Substitutions in a minibinder against a Mycobacteriales anti-sigma factor

The starting design was a helical minibinder of 79 residues that could not be placed with confidence on its target, an anti-sigma factor from Mycobacteriales. All structures and binding effects described here were computed, and experiments might show something different.

Target sequence, possibly a single domain of the protein: MGSLVQVINISAEQGLRATPVEIGVAASVSQLPIVRGLAETLVLLSDFTLDEVADIRLAVDEAASTLIALAKPDSTLRCRFTVGDTDLVVAVDGVAEKQGMPDESGFGWHVLRTLSDSVTATQSEFDPALAGYPTTVEFRRVRGKA

Starting binder sequence: SVEKEMKNFIEAANKMADTGNPDLELDVFIKFIAAMKEVEKSPLYKEYLKIVIENLEKITKLSKSLAKLREVLKEVYNS

The two are predicted to dock like this:
């Protein structure tokens, strides 16, 4: 038994406007509350409306859950939050065990598309150092669309 | 399993409907998504969708987010 949470590294400059905030956690559903909590705090501090905070928190949860489902055992998930003047971009990086993109026809993808202004997934070819396929899900939410 | 996730969702939805406590909505939403991920894999997904929609409709005050998802489900169920 051991913790799947790695040391949390938050890289943010004062004001949280242009510099990404990043968190690394074990790729496990048990870590979703941590990711949700950071997302909520960051978005509240960044002048999003309460409705937008709720949508972003759920979209983050779903993006992270999508990659956890594909994840290689004992791998990590990295969540990167970029707060801009007009939008928030969230990118979730994981290491997939097998080749294959998130299923864009699945319910989870519909959740992401419903709660965001755009969503994409990318996957690199096999990375021998990671022993898996680097995979990213990214979504964008524009301010003031509530 | 689909049965476990459906049970968890129904219990959460009933609790919110019975109490009217808006603080329960996040739990309902998380369990709703978890249930739907199992439902979409099931050959009985249409039957399960009907149950999900019925349980969401018991809740008289939904957030904008959950109401959006309920309407998406109705479109899928009726198409």
């Amino acid at each position: 038994m051991g913790s799947l949470v790695q040391v949390i590294n938050i890289s943010a400059e004062q004001g949280l406007r242009a510099t990404p905030v990043e968190i690394g956690v074990a790729a496990s559903v048990s870590q979703l509350p941590i990711v949700r909590g950071l997302a909520e705090t960051l978005v509240l501090l960044s002048d999003f409306t309460l409705d937008e905070v709720a949508d972003i928190r759920l979209a983050v949860d779903e993006a992270a859950s999508t990659l956890i489902a594909l994840a290689k055992p004992d791998s990590t998930l990295r969540c990167r939050f970029t707060v801009g003047d007009t939008d928030l971009v969230v990118a979730v990086d994981g290491v997939a065990e097998k080749q294959g993109m998130p299923d864009e026809s699945g319910f989870g993808w519909h959740v992401l598309r419903t709660l965001s202004d755009s969503v994409t997934a990318t996957q690199s070819e096999f990375d021998p150092a990671l022993a898996g396929y680097p995979t990213t899900v990214e979504f964008r939410r524009v301010r003031g669309k509530a | 399993s689909v049965e476990k996730e459906m049970k968890n969702f129904i219990e959460a939805a009933n609790k919110m409907a019975d109490t009217g406590n808006p603080d329960l909505e996040l739990d309902v939403f998380i369990k709703f998504i978890a249930a739907m991920k199992e439902v979409e894999k099931s050959p009985l997904y249409k039957e399960y969708l009907k149950i999900v929609i019925e349980n969401l409709e018991k809740i008289t005050k939904l957030s904008k987010s959950l109401a959006k998802l309920r309407e998406v489900l109705k479109e899928v169920y009726n198409s």

In each round, substitutions were made in the best design so far and the variant was compared with that design.

Round 1 combined I30V and E40D in binder helix 2, and the variant was predicted to be a weaker binder than the starting design. Each substitution removed one carbon while preserving the hydrophobic or acidic character of the side chain. Neither design had a reliable placement, so contacts could not explain the decline.

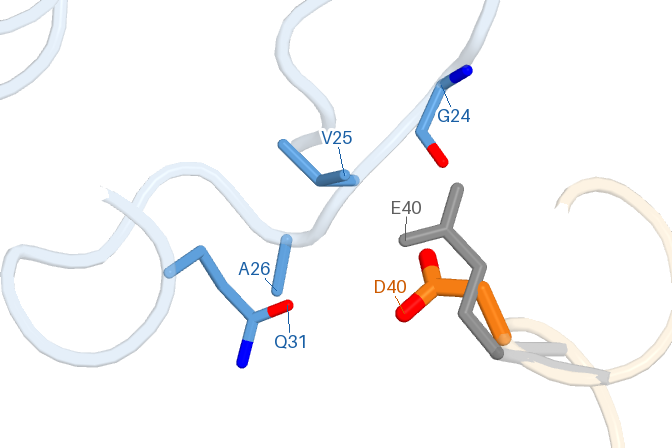
Overlay for E40D near target G24, V25, A26 and Q31, with the old side chain in gray, the new one in orange and target residues in blue. In every panel, a dashed line is a polar contact in that particular model; the discussion ignores those that don't recur across predictions.

For S65A in helix 4, tested in round 2, the computed effect on binding was unfavorable. Alanine lacks the hydroxyl with which serine forms hydrogen bonds, but with the binding mode still uncertain, no lost partner could be identified. The starting design was retained.

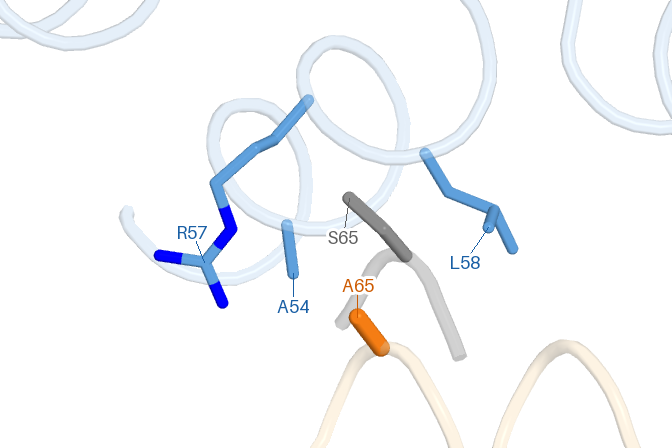
Overlay for binder S65A near target A54, R57 and L58.

In round 3, F29L and M36W in helix 2 appeared to leave predicted affinity lower. The pair removed an aromatic ring at one position and added a larger one two turns along the helix. The complex was ill defined before and after, leaving the cause unknown, and neither substitution was kept.

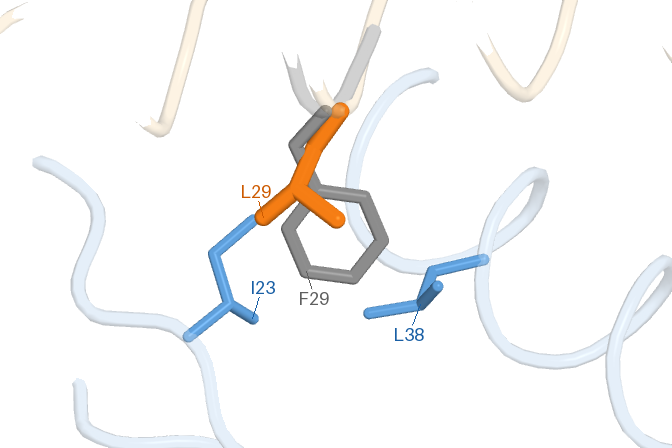
Overlay for F29L near target I23 and L38.

In round 4, V72K in helix 4 raised predicted binding. The binder now took up a defined position, with its K72 lying against target H110. Lysine reaches farther than valine and can lay its methylene groups along a ring while its charged tip stays in water, which may explain the gain. This variant became the best design so far.

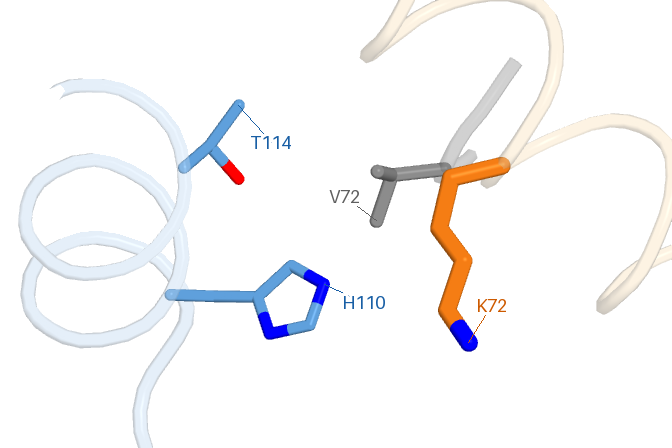
V72K beside target H110 and T114.

With S65T, in round 5, the binder was expected to bind much less tightly. Binder S65 in helix 4 had formed a hydrogen bond to target D55, whereas the threonine variant could not be reliably placed. Threonine keeps the hydroxyl but adds a methyl branch next to the backbone. Together with the alanine result, this suggested a site that favors a hydroxyl and has little room to spare. Serine was retained.

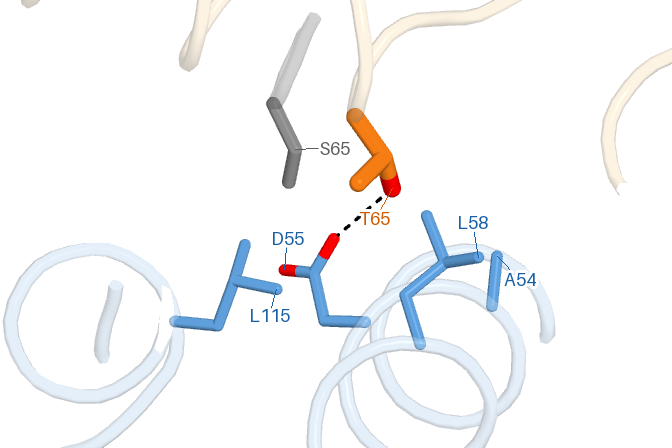
Binder S65T among target A54, D55, L58 and L115.

The round 6 binder, carrying I30Y and E40F in helix 2, fell far short of the best design so far in modelled binding. Binder I30 had only grazed target R36 and D61, but E40 had rested against the target's G106 and F107 and formed a hydrogen bond to the F107 backbone. A phenylalanine side chain cannot make that bond, a plausible reason why the variant had no dependable placement, although this round alone could not separate the substitutions. Both were discarded.

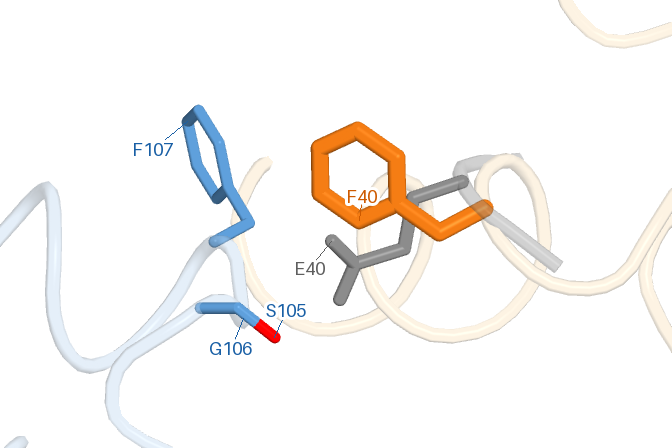
Overlay for E40F near target S105, G106 and F107.

Compared with the best design so far, the L73R variant of round 7 was predicted to be much the weaker binder. Binder L73 in helix 4 had made only light contact with target F107, yet with arginine there the binding mode became uncertain. A long, charged side chain may have been hard to accommodate beside the phenyl ring, or may have disturbed the binder's own packing. Leucine stayed.

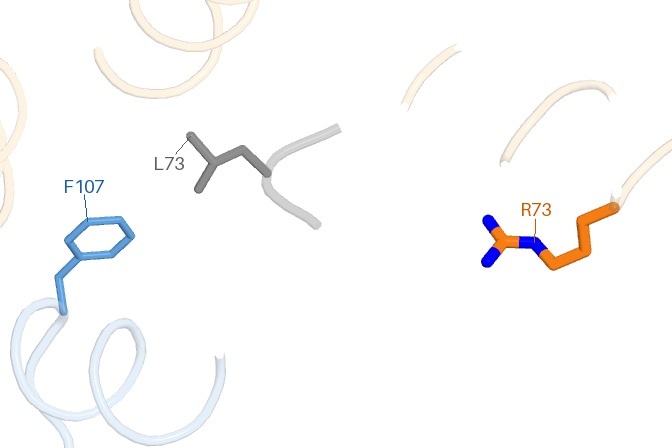
Overlay for L73R near target F107.

For I30Y alone, in round 8, the predicted effect on binding was about neutral. Where isoleucine had merely brushed target R36 and D61, tyrosine formed hydrogen bonds to both and lay against D61. Elsewhere, binder E25 gained a salt bridge to target R57, binder L26 shifted from target L58 to R36, and binder F29 reached target V111. However, binder K37 lost its salt bridge to target E62, and binder E40 its packing against target G106. These gains and losses may have offset each other, and tyrosine was not carried forward. Its tolerance here pointed to E40F as the likelier cause of the decline in round 6.

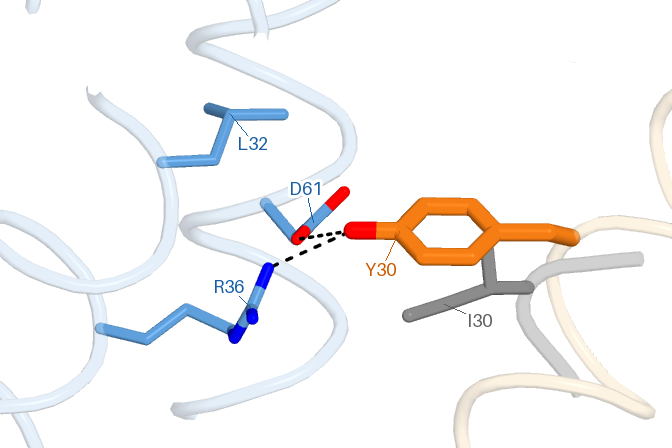
I30Y beside target L32, R36 and D61.

In round 9, I30V and K37L in helix 2 seemed to leave computed affinity far lower, and the variant had no well-defined position on the target. Leucine could not replace the salt bridge from binder K37 to target E62, while valine shortened a side chain that had scarcely reached target R36 and D61. Losing a positive charge opposite an acidic patch was a reasonable explanation, but K37L was never tested alone. The pair was dropped.

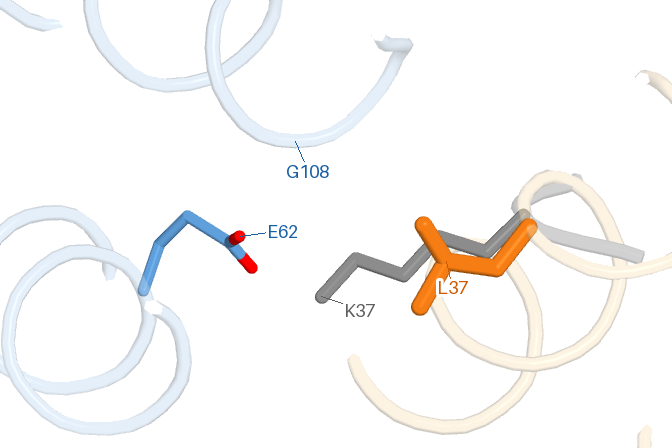
Overlay for K37L near target E62 and G108.

In round 10, F32L in helix 2 and L69I in helix 4 greatly raised predicted binding. Binder L32 kept the contact that phenylalanine had made with target F107, while position 69 exchanged target T114 for F107 and V111. Binder E25 also engaged target R57 through a salt bridge and L58 through packing, and binder L26 moved from target L58 to R36. Binder I33 lost contact with target V111, and the salt bridge from binder K37 to target E62 disappeared, so that bridge was dispensable in this setting. Aliphatic side chains from the two helices may have fitted better around target F107, although neither substitution could be credited individually. Both joined V72K in the best design so far.

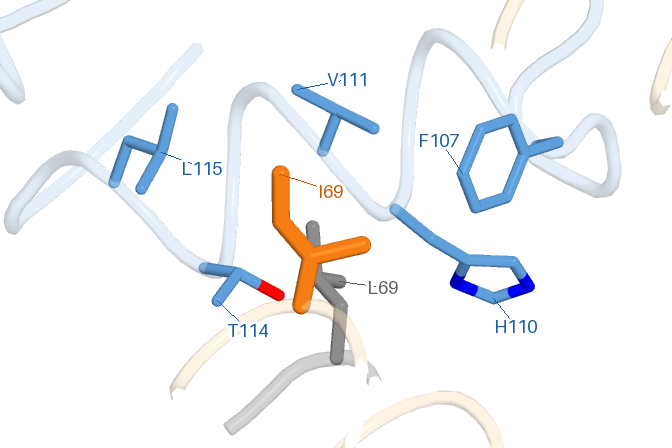
L69I among target F107, H110, V111, T114 and L115.

With E40K in helix 2, the round 11 binder was expected to bind far less tightly. Glutamate had packed against target G106 and F107 and bonded to the F107 backbone, whereas the lysine variant had no trustworthy placement. A carboxylate can accept a hydrogen bond from a backbone amide and a lysine ammonium group cannot, which probably contributed to the loss. Glutamate was retained.

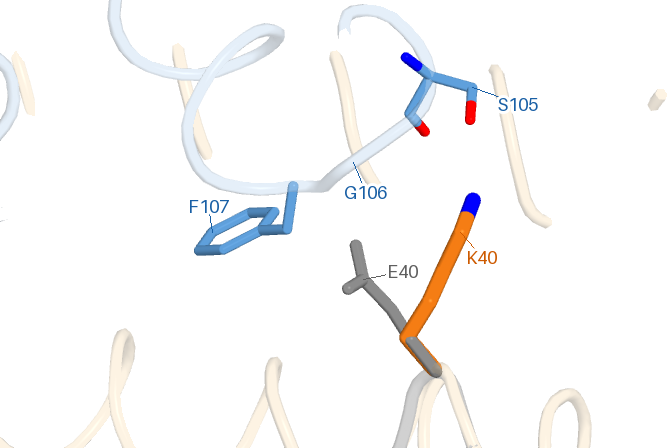
Overlay for E40K near target S105, G106 and F107.

The round 12 binder, carrying E40I and S65T, was predicted to underperform the best design so far by a wide margin. The substitutions altered a polar anchor on each binding helix, one bonded to the backbone of target F107 and the other to target D55, and the complex could no longer be modelled with confidence. This agreed with the earlier results at both positions without showing how the loss was divided. Neither was kept.

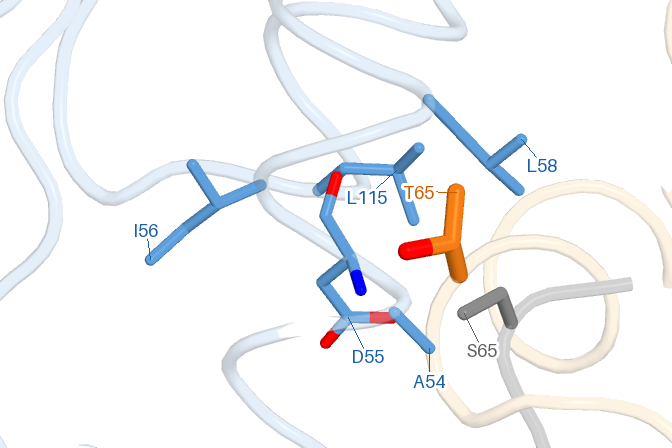
Overlay for binder S65T near target A54, D55, I56, L58 and L115.

Relative to the best design so far, the round 13 variant with N8D and T60S was predicted to be about an equally good binder. Position 8 in helix 1 and position 60 in helix 3 made no persistent contact with the target before or after substitution, which presumably explained why an added charge and a missing methyl group mattered little. The pair was not adopted.

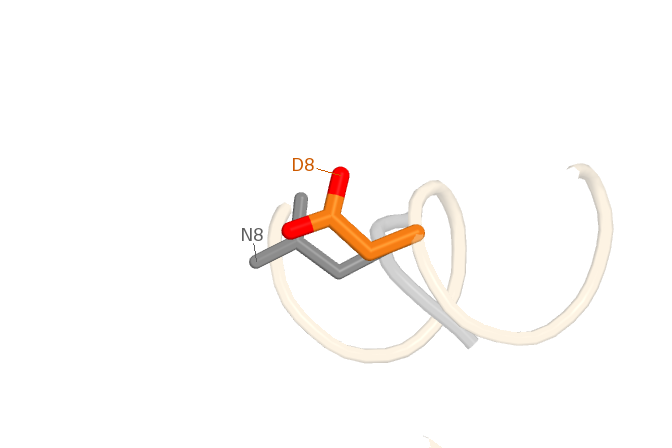
N8D, with no target residue close enough to be drawn.

For D18E and I33R, in round 14, the computed effect on binding was strongly favorable. Binder I33 in helix 2 had simply packed against target F107. Arginine preserved that contact and added salt bridges to target D61 and E62 and a hydrogen bond to the target's own S65. New packing also appeared between binder F29 and target F107, binder K68 and target L115, and binder V76 and target H110, although binder E40 no longer packed against F107. Arginine seemed well suited to this boundary, offering a nonpolar stem to the aromatic ring and a guanidinium group to the neighboring acids. Position 18 in helix 1 had no lasting target contact as either residue, so I33R was the likelier source of the gain, though it was not isolated. Both were carried forward.

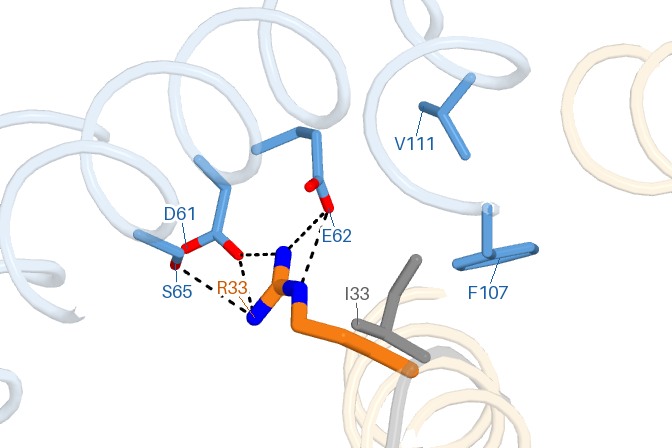
I33R among target D61, E62, S65, F107 and V111.

In round 15, F29V and I30E in helix 2 appeared to leave predicted affinity lower. Binder F29 had spanned target L58, F107 and V111, whereas valine reached only L58. Glutamate at position 30 lost isoleucine's marginal contact with target R36 and formed no stable replacement, while binder L26 regained contact with target L58. Poorer coverage of the hydrophobic patch was a likely cause, though an extra negative charge near target D61 may also have contributed. The pair was rejected.

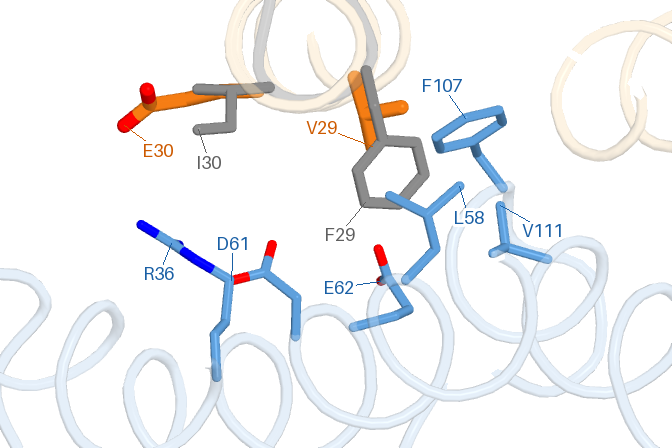
F29V and I30E with target R36, L58, D61, E62, F107 and V111.

In round 16, E25D and L26Q in helix 2 lowered modelled binding. Binder E25 had formed a salt bridge with target R57 and rested on L58, but the shorter aspartate hardly reached either. Glutamine at position 26 still lay against target R36, as leucine had. The contacts thus suggested that reach mattered at position 25, without excluding a cost from the more polar glutamine. Neither was kept.

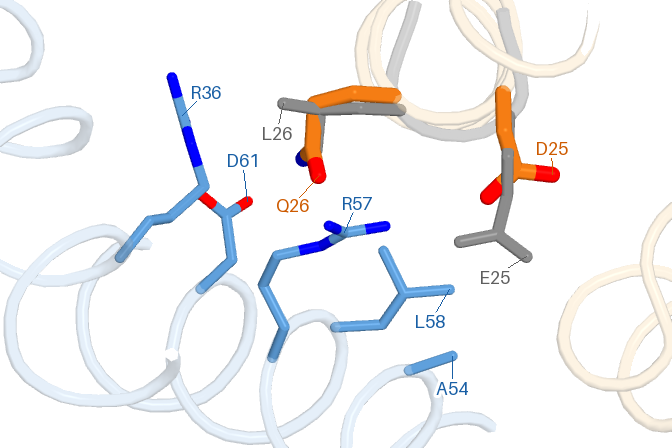
E25D and L26Q with target R36, A54, R57, L58 and D61.

The best design overall was that of round 14, which carried D18E, F32L, I33R, L69I and V72K. Its interface was modelled with confidence, and it was predicted to bind far better than the starting design.

Final binder sequence: SVEKEMKNFIEAANKMAETGNPDLELDVFIKLRAAMKEVEKSPLYKEYLKIVIENLEKITKLSKSLAKIREKLKEVYNS

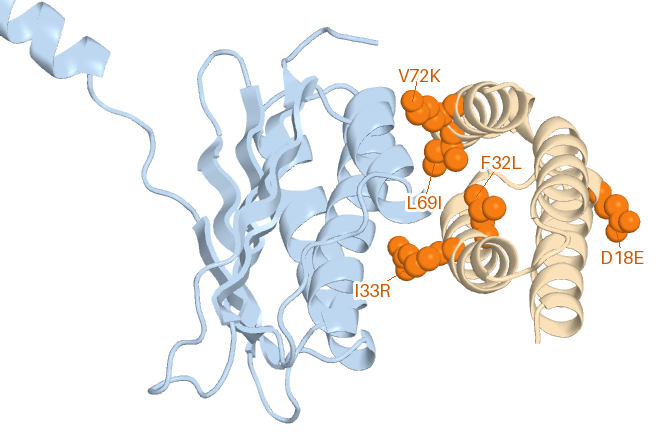
The whole final complex, with the target in pale blue, the binder in pale orange and side chains that differ from the start as orange spheres.

Taken together, the predictions favored a binder whose helices 2 and 4 surrounded target F107 with nonpolar surface, supplied by F29, L32, M36, I69 and L73. A large aromatic residue at binder position 29 also covered target L58 and V111, and leucine at 32 with isoleucine at 69 was preferred as a pair. Nearby, target H110 was met by binder V76 and K72, with the long lysine favored over valine at 72, while binder L26 rested against target R36.

Around this core, the favored design matched the target's polar groups in both charge and reach. Binder R33 paired with target D61 and E62, E25 with target R57, K64 with target D51, and K68 with target D55, although K64 and K68 were never varied and K68 lay close to the like charge of target R141. A small serine at binder position 65 bonded to target D55, and glutamate at 40 to the backbone of target F107. The predictions argued against replacing either of these hydrogen-bonding residues or placing arginine at 73. Less directly, the paired substitutions argued against shortening the side chains at 25 and 29 or exchanging lysine for leucine at 37.